Side-chain replacements in a minibinder against a DUF86 protein

The target was a DUF86 domain-containing protein from Actinomycetaceae.

Target sequence: MAPPTDPRIVAEALNELADTVAYIVSHGRDTFLARSAESELLYLASCQVVIRLHAMIEDLPKELTISWSDLPLGQVRGMRNRLAHGYLDIDEQMLWKTLANDTLPLITAILARIEE

Starting binder sequence: KKLIKFKIIFRIILRLKLYIAALLEKAKEDFDEDTKEVVENQLKTVKAMLKLVKKLAKEDGVEDNKFVKETIAYFEELVKAIEEKLKELEEEN

None of these binders was made or assayed; all structures and binding effects were computed.

Round 1 made the replacement T45S in the binder's second helix, where Thr45 rested against target Leu44. Under T45S, predicted affinity went down. Ser45 only grazed target Gln48, which suggested that the threonine methyl group had supplied useful packing against the leucine.

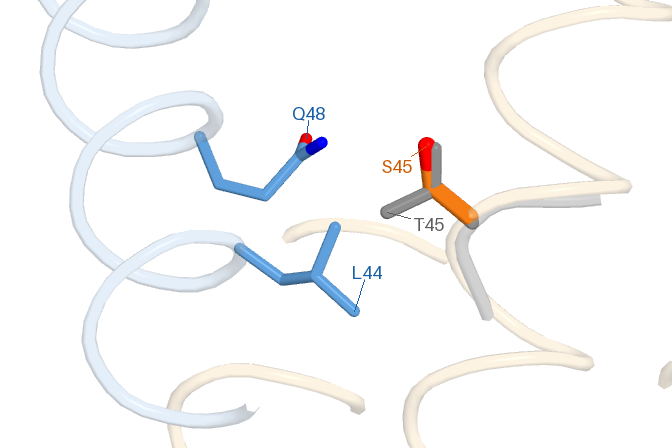
T45S beside target Leu44 and Gln48, with the old side chain gray, the new one orange and target residues blue. Only one of the repeated predictions is pictured each time, with dashes for its possible hydrogen bonds; a bond that most other predictions lack is treated as absent in the text.

Round 2 tried A48R in the same helix, where Ala48 scarcely reached target Leu44. As a result, computed affinity increased, and this design became the parent. Arg48 lay against target Leu44 and formed a salt bridge with target Glu40. Its long stem and charged tip apparently suited that pairing, although binder Val38 lost contact with target His85.

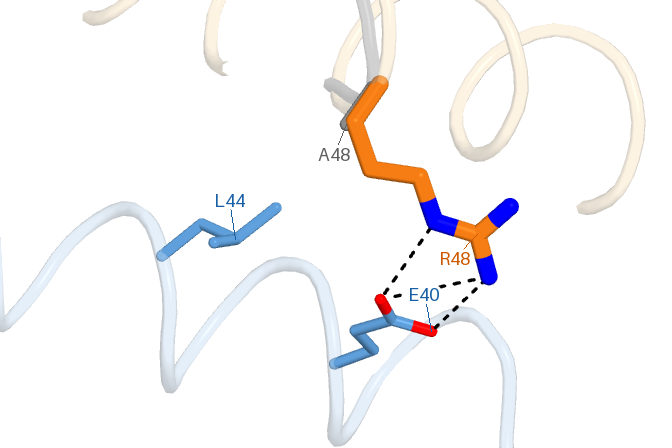
A48R with target Glu40 and Leu44.

Round 3 combined I12M, T45S and E88K, one in each helix. Ile12 sat against target Thr20 and Ala45, Thr45 met target Leu44, and Glu88 had no lasting target contact. With the binder so modified, modelled affinity fell. Met12 kept its partners and added a backbone hydrogen bond with target Gln48, Ser45 only brushed Leu44, and Lys88 stayed clear. Binder Lys5 lost a salt bridge to target Glu38. T45S, already unfavorable alone, plausibly contributed.

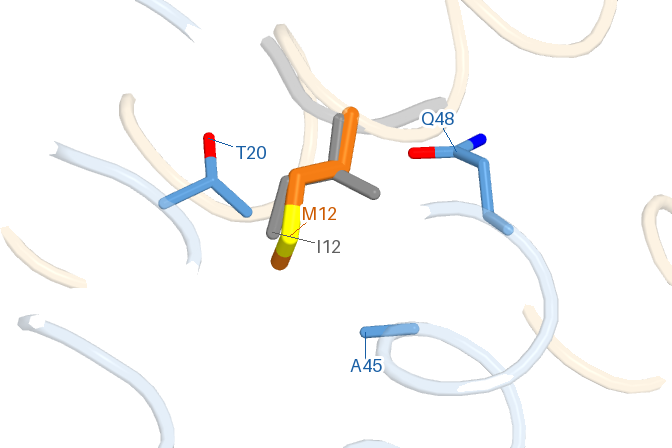
I12M with target Thr20, Ala45 and Gln48.

Round 4 introduced I20T, N41V and L56M. Ile20, in the first helix, had no regular target partner. In the second, Asn41 hydrogen-bonded to the backbone of target Ala84 and His85, and Leu56 grazed target Ala37, Glu38 and Leu41. The set was predicted to impair binding severely. Thr20 of the binder stayed off the target, Val41 rested on Ala84, and Met56 on Ala37 and Leu41. Binder Lys44 reached target Tyr87, but binder Lys5 and Arg11 lost their salt bridges to target Glu38 and Glu16, and binder Ile12 left target Thr20. No single replacement could be blamed.

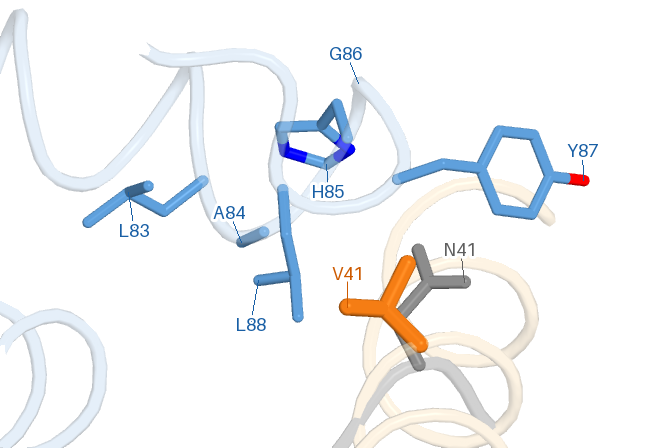
N41V with target Leu83 through Leu88.

Round 5 made I8V in the first helix and E37D and E59L in the second. Ile8 lay on target Tyr23, Glu37 touched and hydrogen-bonded to target His85, and Glu59 skimmed target Ala37. The prediction read as a large loss in affinity. The binder docked differently, with Val8 on target Leu44 and Gln48, Leu59 on target Leu17, and Asp37 unengaged. Shortening old contacts while adding a hydrophobic side chain may have encouraged the move.

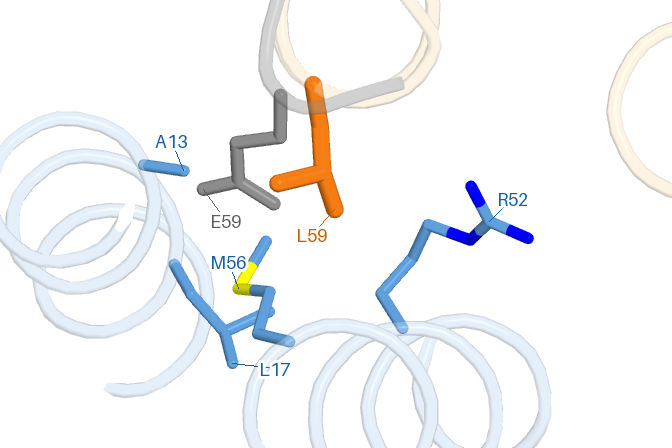
E59L with target Ala13, Leu17, Arg52 and Met56, the parent overlaid on the variant's pose.

Round 6 isolated L56M, where the leucine lightly touched target Ala37, Glu38 and Leu41. With L56M, the binder was expected to bind much as before, and the parent was kept. Met56 settled onto those residues and binder Met49 gained target Ala45. The lost salt bridges of binder Lys5 and Arg11 perhaps cancelled the added packing.

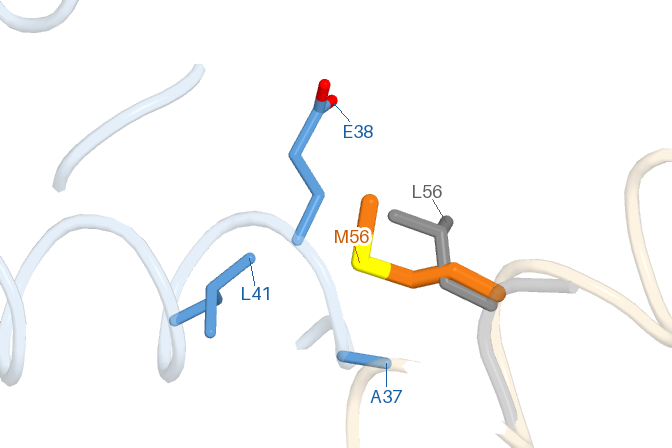
L56M with target Ala37, Glu38 and Leu41.

Round 7 took I12M alone, at the contact with target Thr20 and Ala45. Under this replacement, predicted affinity went down. Met12 had the same partners, so the contacts did not explain the decline.

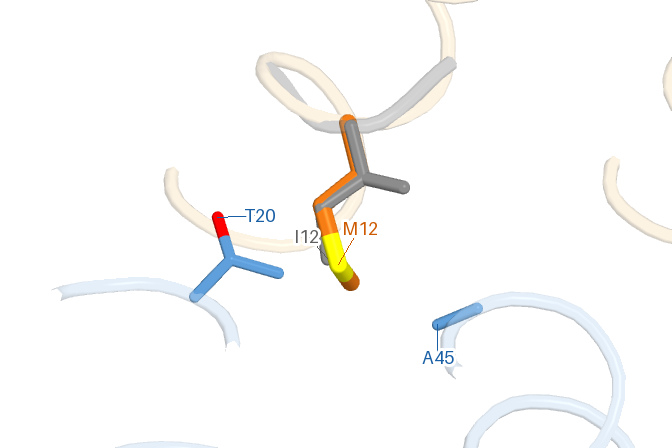
I12M with target Thr20 and Ala45.

Round 8 tried Y19D in the first helix, where Tyr19 leaned on target Ile51. As a result, computed affinity decreased. Asp19 formed a salt bridge with target Arg52, which was no longer close to the like-charged binder Arg15. Binder Lys5 and Ile12 gained packing on target Tyr23 and Gln48, respectively. However, the hydrogen bonds from binder Glu37 to target His85 and from binder Asn41 to target Ala84 disappeared. Losing these and the aromatic packing may have outweighed the better charge pairing.

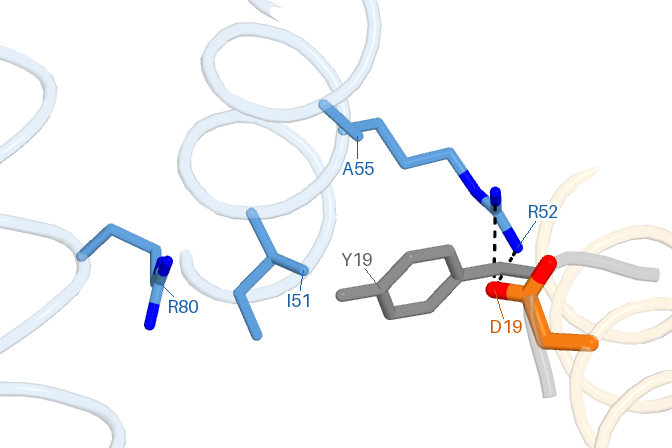
Y19D with target Ile51, Arg52, Ala55 and Arg80.

Round 9 combined I8E, Y19D and V46L. Ile8 touched target Tyr23, Tyr19 touched target Ile51, and Val46, in the second helix, had no persistent target contact. With the binder modified this way, modelled affinity rose, and all three replacements joined A48R in the parent. Glu8 still lay on Tyr23, Asp19 paired with target Arg52, and Leu46 stayed off the target. Binder Ile12, Met49 and Leu56 gained packing on target Tyr23, Ala45 and Glu38, respectively, while binder Arg11 lost its bridge to target Glu16 and binder Val53 left target Leu41. Since Y19D alone had been unfavorable, I8E, V46L or both made the difference, possibly by adjusting how the helices sat.

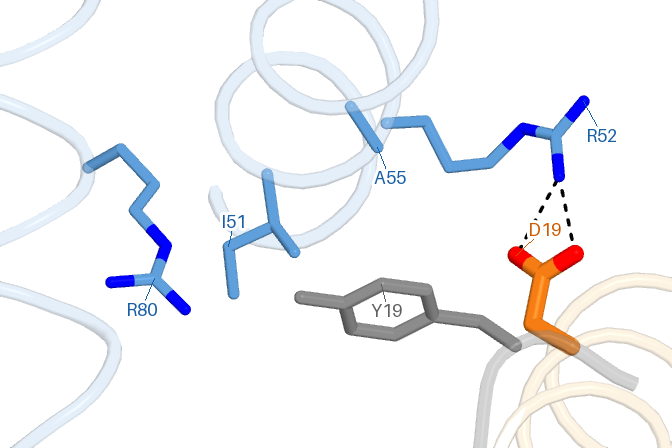
Y19D beside target Ile51, Arg52, Ala55 and Arg80.

Round 10 made R15K, R48G and L56A. Arg15, in the first helix, bridged to target Glu16 and lay against target Arg52. Arg48 held target Glu40 and Leu44, and Leu56 touched target Glu38. These replacements were predicted to impair binding greatly. No reliable docking emerged, so new contacts could not be assigned. Removing the Arg48 side chain and placing glycine in a helix were plausible causes, though neither was isolated.

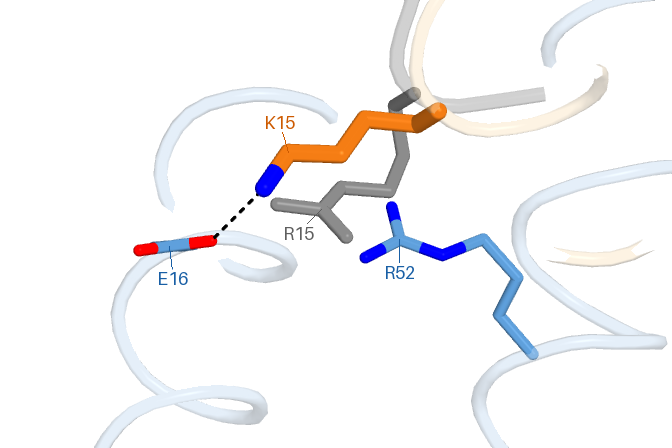
R15K with target Glu16 and Arg52.

Round 11 introduced I12L, Q42E and L56T. Ile12 fitted against target Thr20, Tyr23 and Ala45, Gln42 in the second helix hydrogen-bonded to target Gln48, and Leu56 met target Glu38. My read of the prediction was a steep loss in affinity. The binder could not be placed with any certainty. A changed shape at position 12 or a new charge at 42 might have been responsible, but the effects could not be separated.

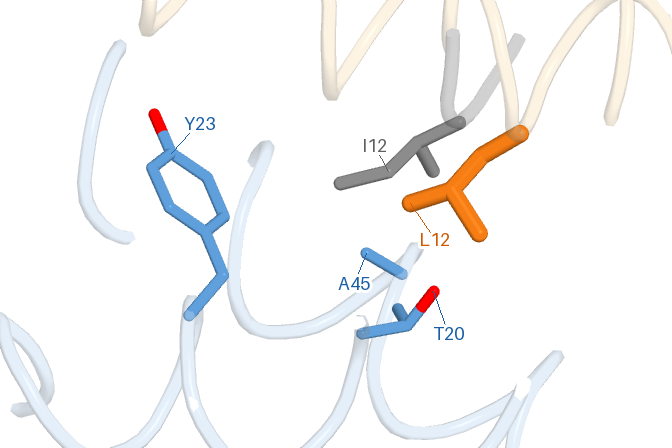
I12L with target Thr20, Tyr23 and Ala45.

Round 12 tried E8L, D19E and K55R. Glu8 lay on target Tyr23, Asp19 bridged to target Arg52, and Lys55 in the second helix touched target Ala37. With these, the binder was expected to bind far less avidly. Leu8 and Arg55 kept the old partners, but Glu19 only grazed target Gln48, Ile51 and Arg52, and binder Ile12 left Tyr23. The salt bridge vanished despite the conserved charge, hinting that side-chain length mattered at position 19.

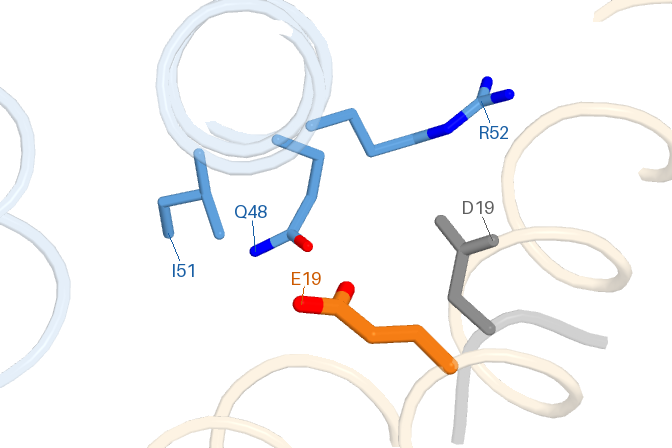
D19E with target Gln48, Ile51 and Arg52.

Round 13 applied I12M to the current parent, whose Ile12 touched target Thr20, Tyr23 and Ala45. Under I12M, predicted affinity held about steady, and isoleucine stayed. Met12 kept those contacts, while binder Met49 lost Ala45. Set beside round 7, this suggested that the cost of methionine depended on the surrounding sequence.

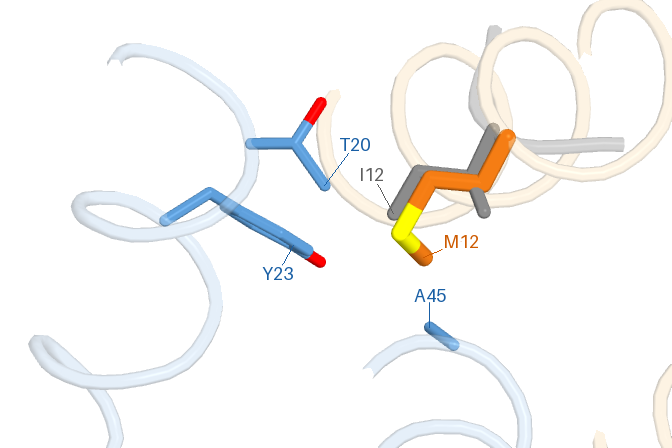
I12M with target Thr20, Tyr23 and Ala45.

Round 14 isolated N41V, where Asn41 hydrogen-bonded to the backbone of target Ala84. Computed affinity was roughly unchanged as a result, and the parent stood. Val41 merely brushed target Ala84 and Gly86, so the hydrogen bond seemed dispensable here. With L56M also neutral alone, the loss in round 4 pointed toward I20T or the combination, although the parent had since changed.

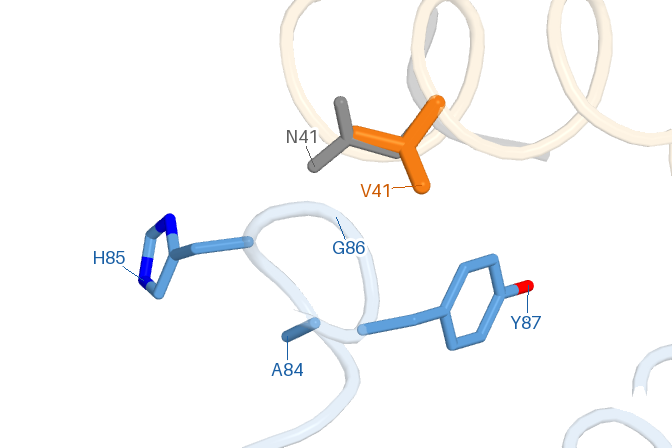
N41V with target Ala84, His85, Gly86 and Tyr87.

Round 15 made K5L in the first helix, where Lys5 skimmed target Tyr23 and Glu38. With this modification, modelled affinity fell sharply. Leu5 pressed against both and made a backbone hydrogen bond with Tyr23, and binder Val53 regained target Leu41. However, binder Ile12 lost Tyr23 and binder Met49 lost target Ala45. Closer contact at the edge may have disturbed the central packing, and removing a positive charge near Glu38 may also have hurt.

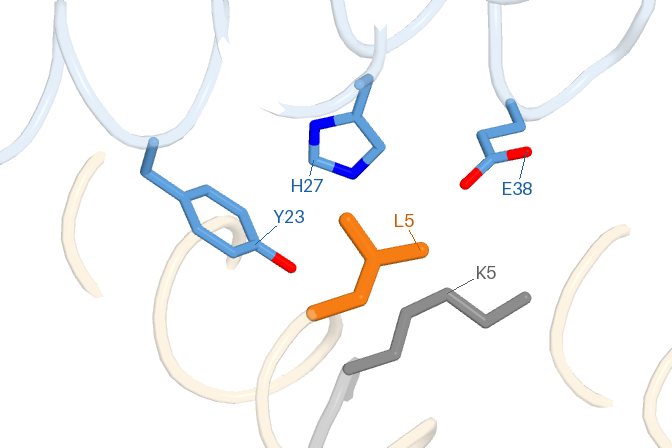
K5L with target Tyr23, His27 and Glu38.

Round 16 tried L52M in the second helix, where Leu52 covered target Ala37, Glu40 and Leu41. L52M was predicted to make little difference to binding and was not kept. Met52 covered the same patch, and binder Thr45 gained target Gln48. The site apparently accepted either of these similarly sized hydrophobic side chains.

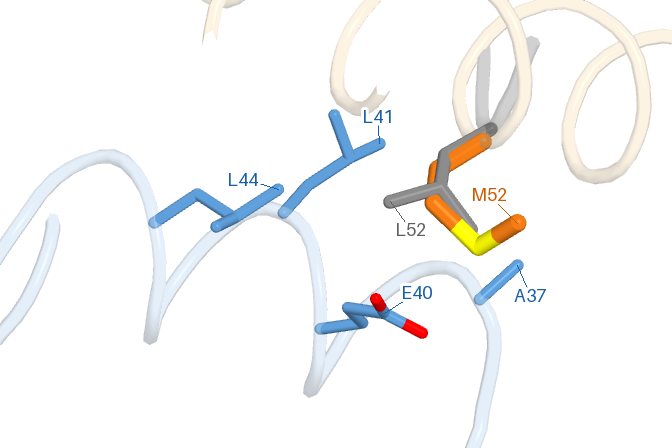
L52M with target Ala37, Glu40, Leu41 and Leu44.

Round 17 combined I12M, D19N and L56S. Ile12 touched target Thr20, Tyr23 and Ala45, Asp19 paired with target Arg52, and Leu56 rested on target Glu38. The prediction read as a large loss in affinity. Met12 lost Tyr23, Asn19 found no stable partner, and Ser56 only grazed target Ala37 and Leu41. Binder Val53 gained Leu41 while binder Met49 left Ala45. Because I12M alone had been neutral on this parent, the missing charge at 19, the smaller polar residue at 56, or both were the likelier causes.

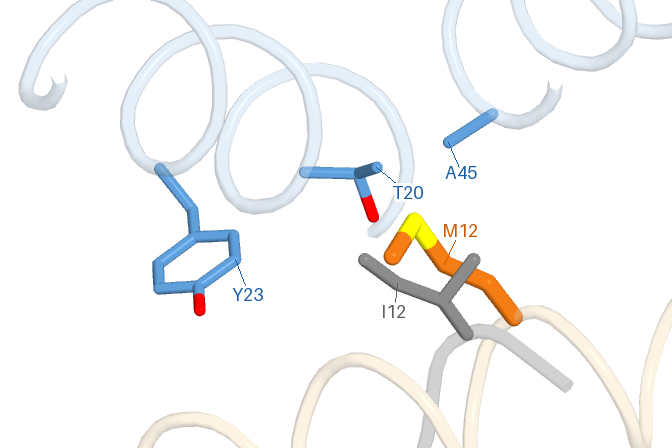
I12M beside target Thr20, Tyr23 and Ala45.

The best design overall came from round 9 and carried I8E, Y19D, V46L and A48R. It was predicted to bind far better than the starting binder, with a confidently modelled interface.

Final binder sequence: KKLIKFKEIFRIILRLKLDIAALLEKAKEDFDEDTKEVVENQLKTLKRMLKLVKKLAKEDGVEDNKFVKETIAYFEELVKAIEEKLKELEEEN

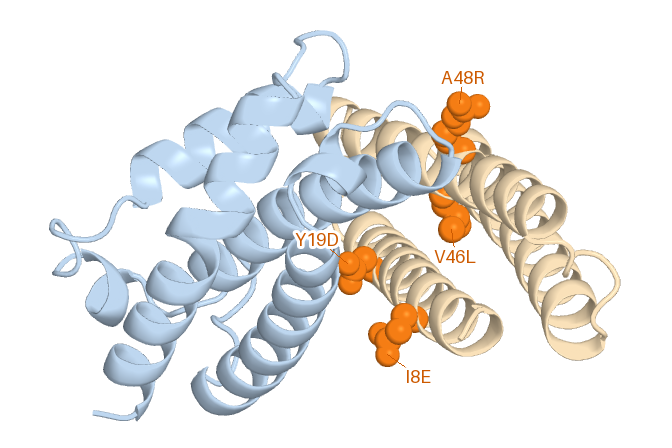
The final complex, with the target pale blue, the binder pale orange and side chains that differ from the start as orange spheres.

The predictions favored a binder whose first two helices laid a largely hydrophobic center on the target. Binder Ile12 fitted against target Thr20, Tyr23 and Ala45, while binder Ile9, Thr45, Met49 and Leu52 covered the patch around target Leu41 and Leu44. Binder Leu16 and Gln42 met target Gln48 through packing and a hydrogen bond. Threonine was preferred to serine at 45, and methionine was at best neutral at 12. Positions 52 and 56 tolerated methionine, and 41 tolerated valine.

Around that center, the predictions favored complementary charges: binder Arg48 for target Glu40, binder Arg15 for target Glu16, and binder Asp19 for target Arg52. Only Arg48 was shown to help alone, and Asp19 was favored only alongside Glu8 and Leu46. Leucine in place of binder Lys5 was strongly disfavored despite its added contacts. So were combinations that stripped Arg48, lengthened or neutralized Asp19, or put a small side chain at 56, though the individual costs within those sets remained unresolved.